An exposed phenylalanine, set beside an aspartate and a glutamate, marks the binding site on this YwpF-like family protein from Bacillaceae. The site is built mostly from β-strands and mixes hydrophobic side chains with serines and lysines.

Target sequence: MKTFKLIEFQMENKEKKVVHIPLTDGLIINKENEKNTWLIELFIEEKYANRFDEFTMDDEIPVQVIITKQENNPAFFTMKLVSQKKIDSFYSILLEGQLSKPPFSFAEQLLESLIEKGLTGPTLLSSFQEKIRNQRKAGHTKQLDQKKH

Starting design, an 89-residue helical minibinder: QNEEEVEFVEEAFEEDLEKIREALKKGDFEEAMKIVIMTIEEFKELYRKYKKKFIDVLIRFLIRLRRILSVNGLSTEIADRLLEYILDQ

Computed backbone of the complex, before any changes:
């Protein structure tokens, strides 16, 4: 199966700031086409939908997502807005694009997040090392894992 | 790929999705399910006849149908199975 649960979604806005989009639910699909296109559906409360108003269909949006389990390392994509559809008090927002490499600042961001969770000393170091190791694996194995669902 | 033809087909499916949503909002589950069935038959015919020509429209339709059913507390199994089917191609 090529579909996965989307746990977290963050994107860069036009001011190059990272914005977290709270999800009611989310879906990510590997289309496995010739362009290796991925499709993301965000199911969000109406009050968060206006954060997409600044983008046109041609804008490339750097995104960072957590897939399947909260503890997984993020995957990174370059996405374009495909459509927005209001469904009652929610929006279903579709984006599509390709995998991208983690930003150079990912290790610093990870370290800061672990410190914020209260990790120190040997526990901080081991958690950081494990997450970095897993991030390198995530970039190589995600396509393989998707073919097995 | 004819972009105008793809847009026309997508607009037709979006119209059906809106009718399904409106029927469910009124609590008319019989009418909603009749439209779901009709639209699924159109989906199957388009896929059978044209294969991947409209594949992106079909994927988007199934995602939206799934969400409409889910928000109304209905089973999403029909949309999930069809997504599995067309994505395994």
């Amino acid at each position: 199966m090529k579909t996965f649960k989307l746990i977290e979604f963050q994107m860069e806005n036009k001011e190059k700031k990272v914005v977290h989009i709270p999800l009611t639910d989310g879906l990510i699909i590997n289309k496995e086409n010739e362009k290796n296109t991925w499709l993301i559906e965000l199911f969000i409360e109406e009050k968060y939908a206006n954060r997409f108003d600044e983008f046109t269909m041609d804008d490339e949006i750097p995104v960072q997502v957590i897939i399947t389990k909260q503890e997984n390392n993020p995957a990174f994509f370059t996405m374009k807005l495909v459509s927005q559809k209001k469904i009652d008090s929610f929006y279903s927002i579709l984006l599509e694009g390709q995998l991208s490499k983690p930003p150079f600042s990912f290790a610093e961001q990870l370290l800061e997040s672990l410190i914020e969770k209260g990790l120190t000393g040997p526990t901080l170091l081991s958690s950081f090392q494990e997450k970095i190791r897993n991030q390198r694996k995530a970039g190589h194995t995600k396509q393989l894992d998707q073919k097995k669902h | 790929q004819n972009e105008e033809e793809v847009e026309f087909v997508e607009e037709a499916f979006e119209e059906d999705l809106e009718k399904i949503r409106e029927a469910l909002k009124k609590g008319d589950f019989e009418e909603a399910m009749k439209i779901v069935i009709m639209t699924i038959e159109e989906f199957k015919e388009l896929y059978r006849k044209y294969k991947k020509k409209f594949i992106d429209v079909l994927i988007r339709f199934l995602i939206r149908l799934r969400r409409i059913l889910s928000v109304n507390g209905l089973s999403t199994e029909i949309a999930d199975r069809l997504l599995e089917y067309i994505l395994d191609q």

The binder lays helix 3 across the strands, while helix 1 reaches the target's K85 and D88 and helix 4 meets its N-terminus. All structures and outcomes here are computed, not measured, with each effect coming from a comparison of predicted interfaces. Every candidate is built on, and compared with, the current lead, the best design up to that point.

## Candidate 1: positions 70 and 81

With S70->K and R81->D, predicted affinity is higher. In helix 3, S70 had no stable partner, whereas K70 forms a salt bridge with the target's D25. Position 81, in helix 4, makes no lasting target contact in either form. Binder E18 also gains a salt bridge to target K85. The lysine is the more obvious explanation, although neither change is tested alone. Both are carried forward in the new lead.

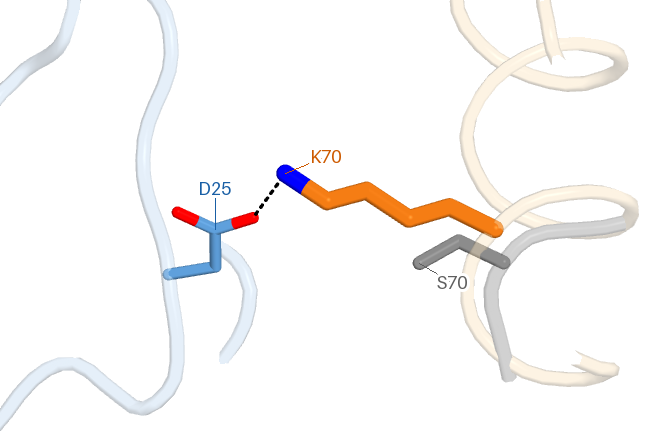
S70->K beside target D25, with the old side chain in gray, the new one in orange and the target in blue. Each close-up shows one of several predicted models, with close polar atoms joined by dashes; only those that persist from model to model count as bonds in the text.

## Candidate 2: position 56

D56->R is predicted to be severely damaging. The helix 3 aspartate formed a salt bridge with target K31, and arginine puts a positive charge beside that lysine instead. R56 does pair with target E96, but this apparently cannot offset the repulsion and the lost bridge. The change is dropped.

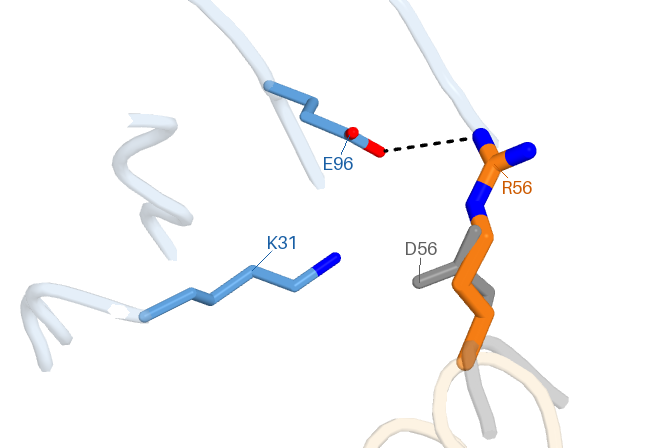
D56->R with target K31 and E96.

## Candidate 3: position 67

The modelled interface deteriorates with R67->N. From helix 3, the arginine formed salt bridges with target D25 and E41 and lay against F43 and I87. Asparagine still touches F43 and hydrogen-bonds to E41 and S92, but it probably lacks the reach and charge to serve both acids. The lead keeps R67.

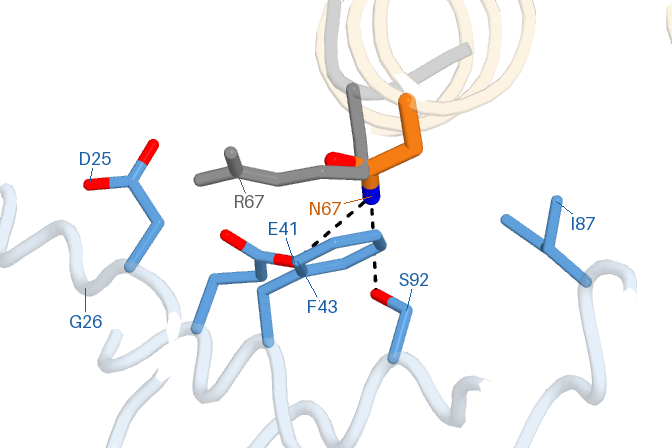
R67->N with target D25, E41, F43, I87 and S92.

## Candidate 4: positions 56, 59 and 87

Together, D56->G, I59->V and L87->Q give a large predicted loss. Glycine gives up the salt bridge to target K31 and may also loosen helix 3. I59 only grazed target K31 and L39, while V59 rests on M1. In helix 4, L87 contacted target I29 and made a backbone hydrogen bond to K2; Q87 instead touches M1 and hydrogen-bonds to T3. The blame cannot be divided, and all three changes are discarded.

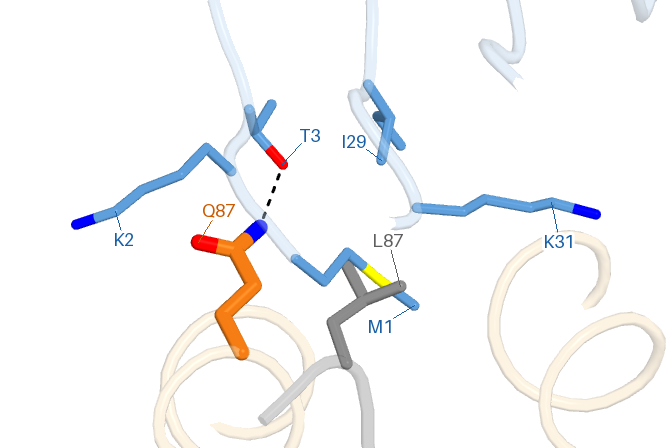
L87->Q with target M1, K2, T3, I29 and K31.

## Candidate 5: position 60

R60->T is predicted to be advantageous. Both side chains sit against target L94, so this helix 3 contact does not require a long, charged residue. Elsewhere, binder I59 and L87 engage target M1, while binder I63 leaves I29 and L39. A compact, neutral residue may suit the leucine better, but these mixed shifts do not settle the cause. This candidate becomes the current lead.

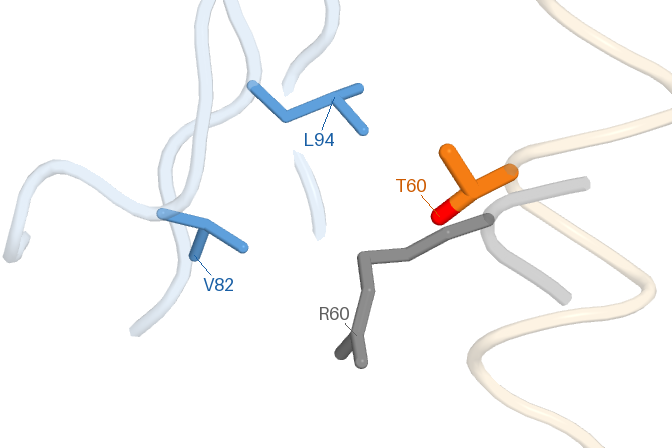
R60->T with target V82 and L94.

## Candidate 6: positions 43, 64 and 74

The binder changes F43->A, R64->H and L74->Q are predicted to be tolerated. Its position 43, in helix 2, and position 74, in a loop, have no persistent target contact before or after. In helix 3, R64 hydrogen-bonded to target S83 and S92 and lay along K85 and L94, whereas H64 keeps only the K85 contact. The arginine's network therefore seems dispensable in this combination. With no gain, the lead stands.

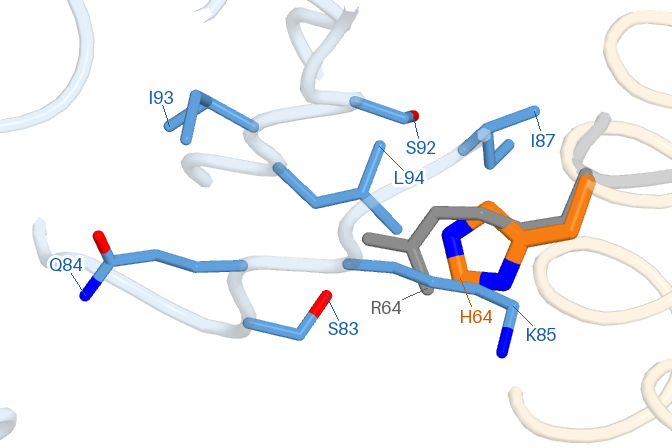
R64->H with target S83, K85, S92 and L94.

## Candidate 7: positions 64 and 68

Predicted affinity is much lower with R64->K and I68->R. K64 loses the hydrogen bonds to the target's serines and retains only L94. One turn along helix 3, I68 sat against target I87, which R68 hardly reaches. The binder shifts on the target, and its R21 loses a salt bridge to target D88. Replacing a hydrophobic contact with a charge near target K85 is a plausible cause, but the lysine may contribute too. Neither change is kept.

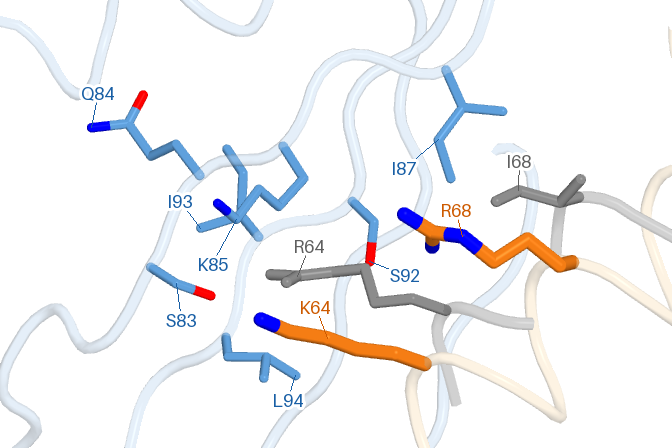
R64->K and I68->R with target S83, K85, I87, S92 and L94.

## Candidate 8: position 84

E84->R leaves the modelled interface about as good as before. This helix 4 position touched target M1 in the starting design, but neither E84 in the current lead nor R84 holds a contact. That probably explains why reversing its charge matters so little. The lead is unchanged.

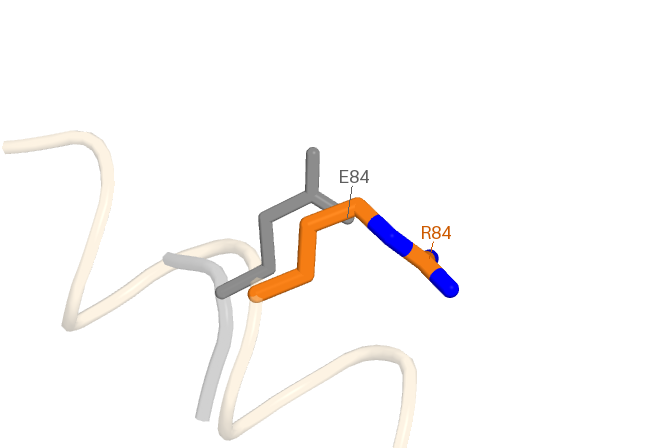
E84->R, with no target residue close enough to draw.

## Candidate 9: positions 21, 60 and 83

The combination of R21->M, T60->I and L83->A is expected neither to help nor to hurt. In helix 1, methionine trades the salt bridge to target D88 for a hydrophobic contact with I87. I60 meets target L94 as threonine did, and position 83, in helix 4, stays out of stable contact. Gains and losses may simply balance, and nothing is carried forward.

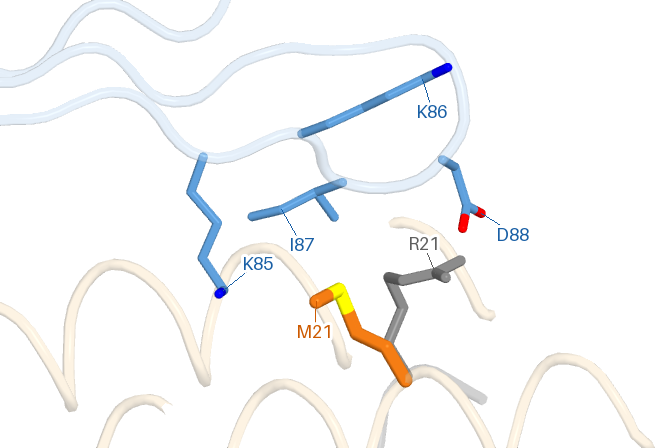
R21->M with target K85, K86, I87 and D88.

## Candidate 10: positions 15 and 89

Predicted affinity is essentially unchanged by E15->S and Q89->N. Neither the helix 1 position nor the C-terminal residue engages the target in either form, consistent with the neutral result. The lead remains candidate 5.

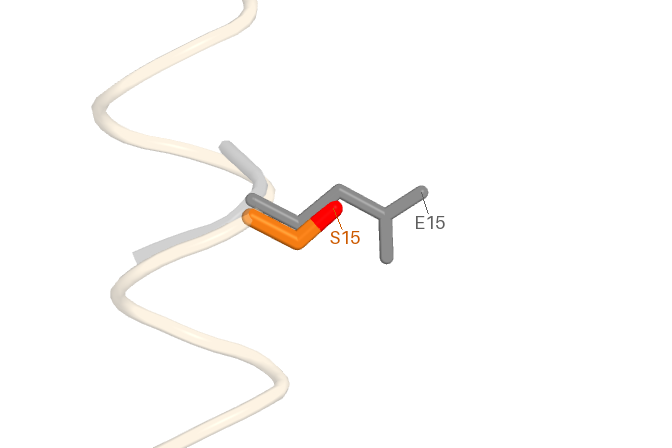
E15->S, with no target residue in range.

## Candidate 11: positions 14, 18 and 55

E14->D, E18->R and I55->L are together expected to hurt. Both helix 1 glutamates formed salt bridges with target K85. D14 keeps its bridge, though it no longer lies along the lysine, while R18 makes no lasting contact. In helix 3, L55 loses the faint contact that I55 had with target M1. The charge reversal at position 18 is the likeliest culprit, but it is not isolated. The set is dropped.

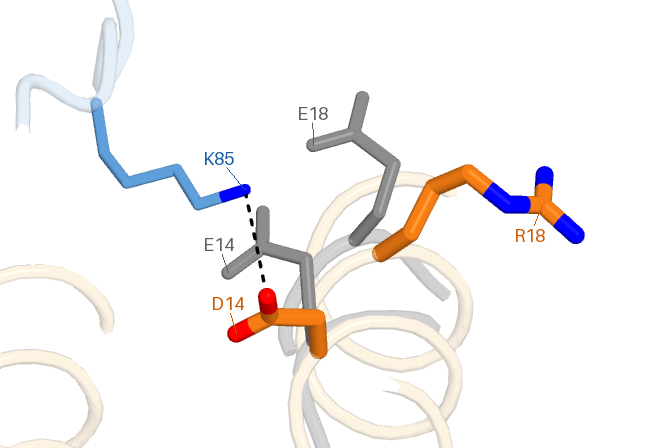
E14->D and E18->R with target K85.

## Candidate 12: position 16

D16->Y is predicted to be tolerated. Neither residue at this helix 1 position reaches the target consistently, so the aromatic ring appears to add nothing to the interface. The lead keeps D16.

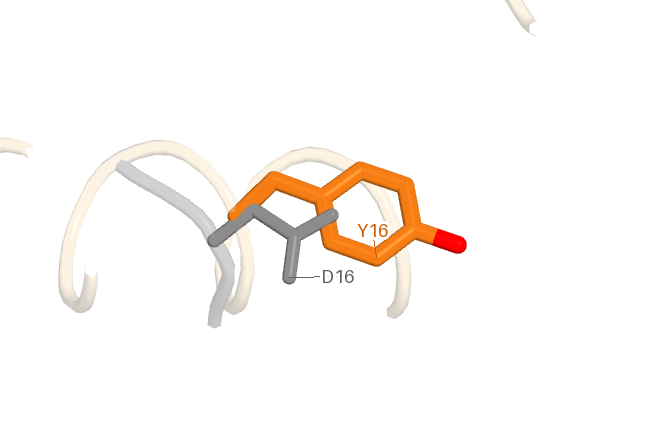
D16->Y, with no target residue near enough to show.

## Candidate 13: positions 21 and 64

Pairing R21->M with R64->H brings neither a predicted gain nor a loss. M21 again exchanges the bridge to target D88 for contact with I87. H64 rests against target K85 and this time hydrogen-bonds to S83, but lacks the arginine's contacts with S92 and L94. Histidine again seems an adequate substitute, and the lead stays as it is.

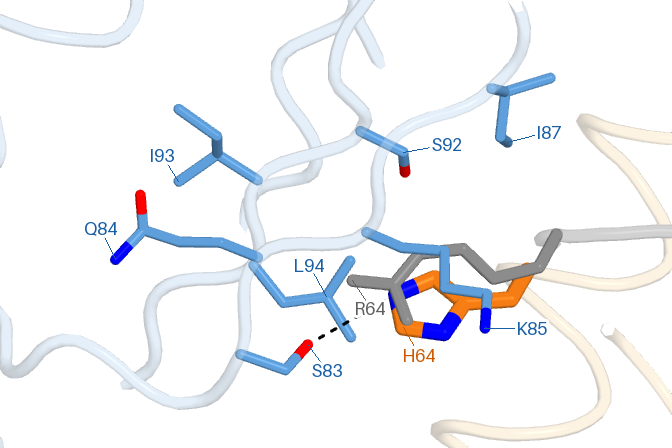
R64->H with target S83, K85, S92 and L94.

## Candidate 14: positions 67 and 68

The modelled interface deteriorates sharply with R67->N and I68->T. N67 keeps a hydrogen bond to target E41 and contact with F43, but loses both salt bridges and the contact with I87. The smaller, more polar T68 only brushes I87, so that target residue loses cover from both positions. The threonine's share of the loss is unclear, and both changes are discarded.

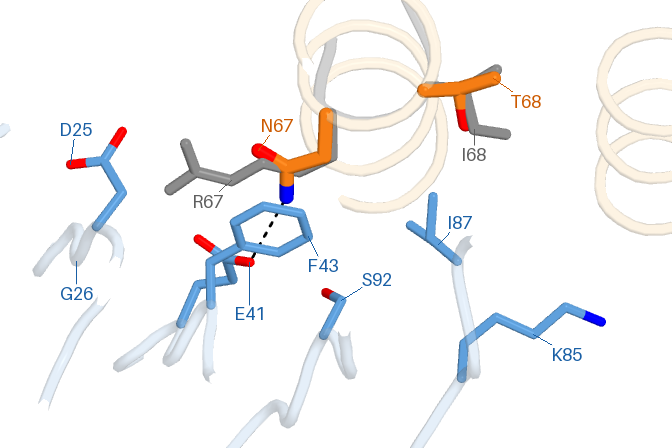
R67->N and I68->T with target D25, E41, F43 and I87.

## Candidate 15: position 67

R67->N alone, now on the lead carrying T60, gives a large predicted loss. As in candidate 3, hydrogen bonds to target E41 and S92 replace the salt bridges, and binder E18 parts from target K85. Binder K70 pairs with target D25 but apparently cannot stand in for the arginine. This change is thus enough for a large loss without I68->T, and R67 stays.

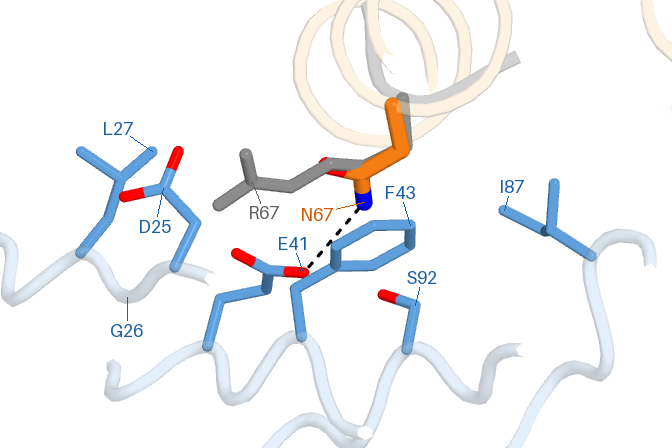
R67->N with target D25, E41, F43, I87 and S92.

## Candidate 16: positions 14, 64 and 84

With E14->D, R64->H and E84->R, predicted affinity is higher. D14 preserves the salt bridge to target K85. H64 now hydrogen-bonds to both target S83 and S92 and rests against K85, reproducing much of the arginine's network with a more compact side chain. R84 comes just within reach of target M1. Elsewhere, binder R21, I63 and R66 gain contacts with target I87, L94 and L27, respectively, while binder D56 loses its bridge to K31. Each change appeared earlier in a candidate that did not improve, so none can be credited alone. All three are kept.

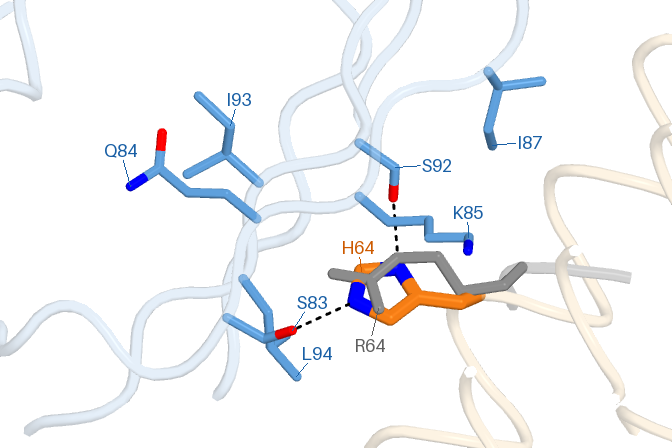
R64->H with target S83, K85, S92 and L94.

## What the predictions favor

Candidate 16 is the best design overall, combining E14->D, R60->T, R64->H, S70->K, R81->D and E84->R. Its predicted affinity is much higher than that of the starting design, and its interface is modelled with confidence.

Final design: QNEEEVEFVEEAFDEDLEKIREALKKGDFEEAMKIVIMTIEEFKELYRKYKKKFIDVLITFLIHLRRILKVNGLSTEIADDLLRYILDQ

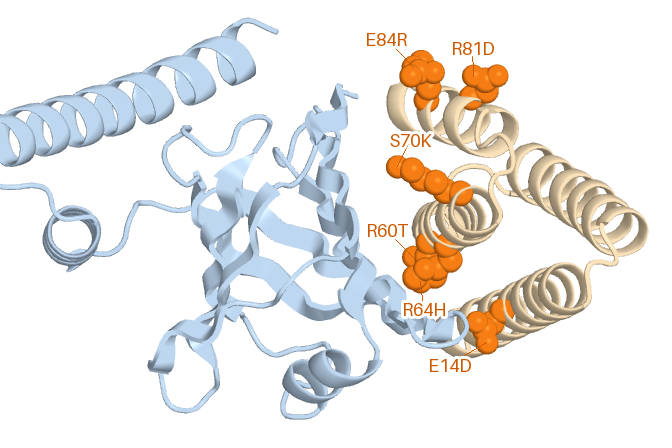
The final complex, with the target in pale blue, the binder in pale orange and side chains that differ from the start as orange spheres.

The predictions favor a binder anchored by helix 3, with arginine at position 67 spanning target D25 and E41 and lying against F43 and I87. Lysine at 70 adds a further partner for D25. Position 60 does better with threonine than arginine against target L94, and isoleucine appears tolerated. Position 64 accepts arginine or histidine beside target S83 and S92. Hydrophobic residues at 63, 68 and 71 cover target L94, I87 and F43, though none is tested alone.

At the edges, the models favor acids at binder positions 14 and 18 facing target K85, and accept arginine or methionine at 21. Helix 4 meets target M1 through L83, L87 and D88. Changes at 15, 16, 84 and 89 show little effect by themselves.

The clearest things to avoid are asparagine at 67 and arginine at 56, near target K31, even though D56 no longer bridges to that lysine in the final model. Glycine at 56, arginine at 18, lysine at 64, glutamine at 87 and polar or charged residues at 68 are also suspect, but their predicted losses come only in combination with other changes.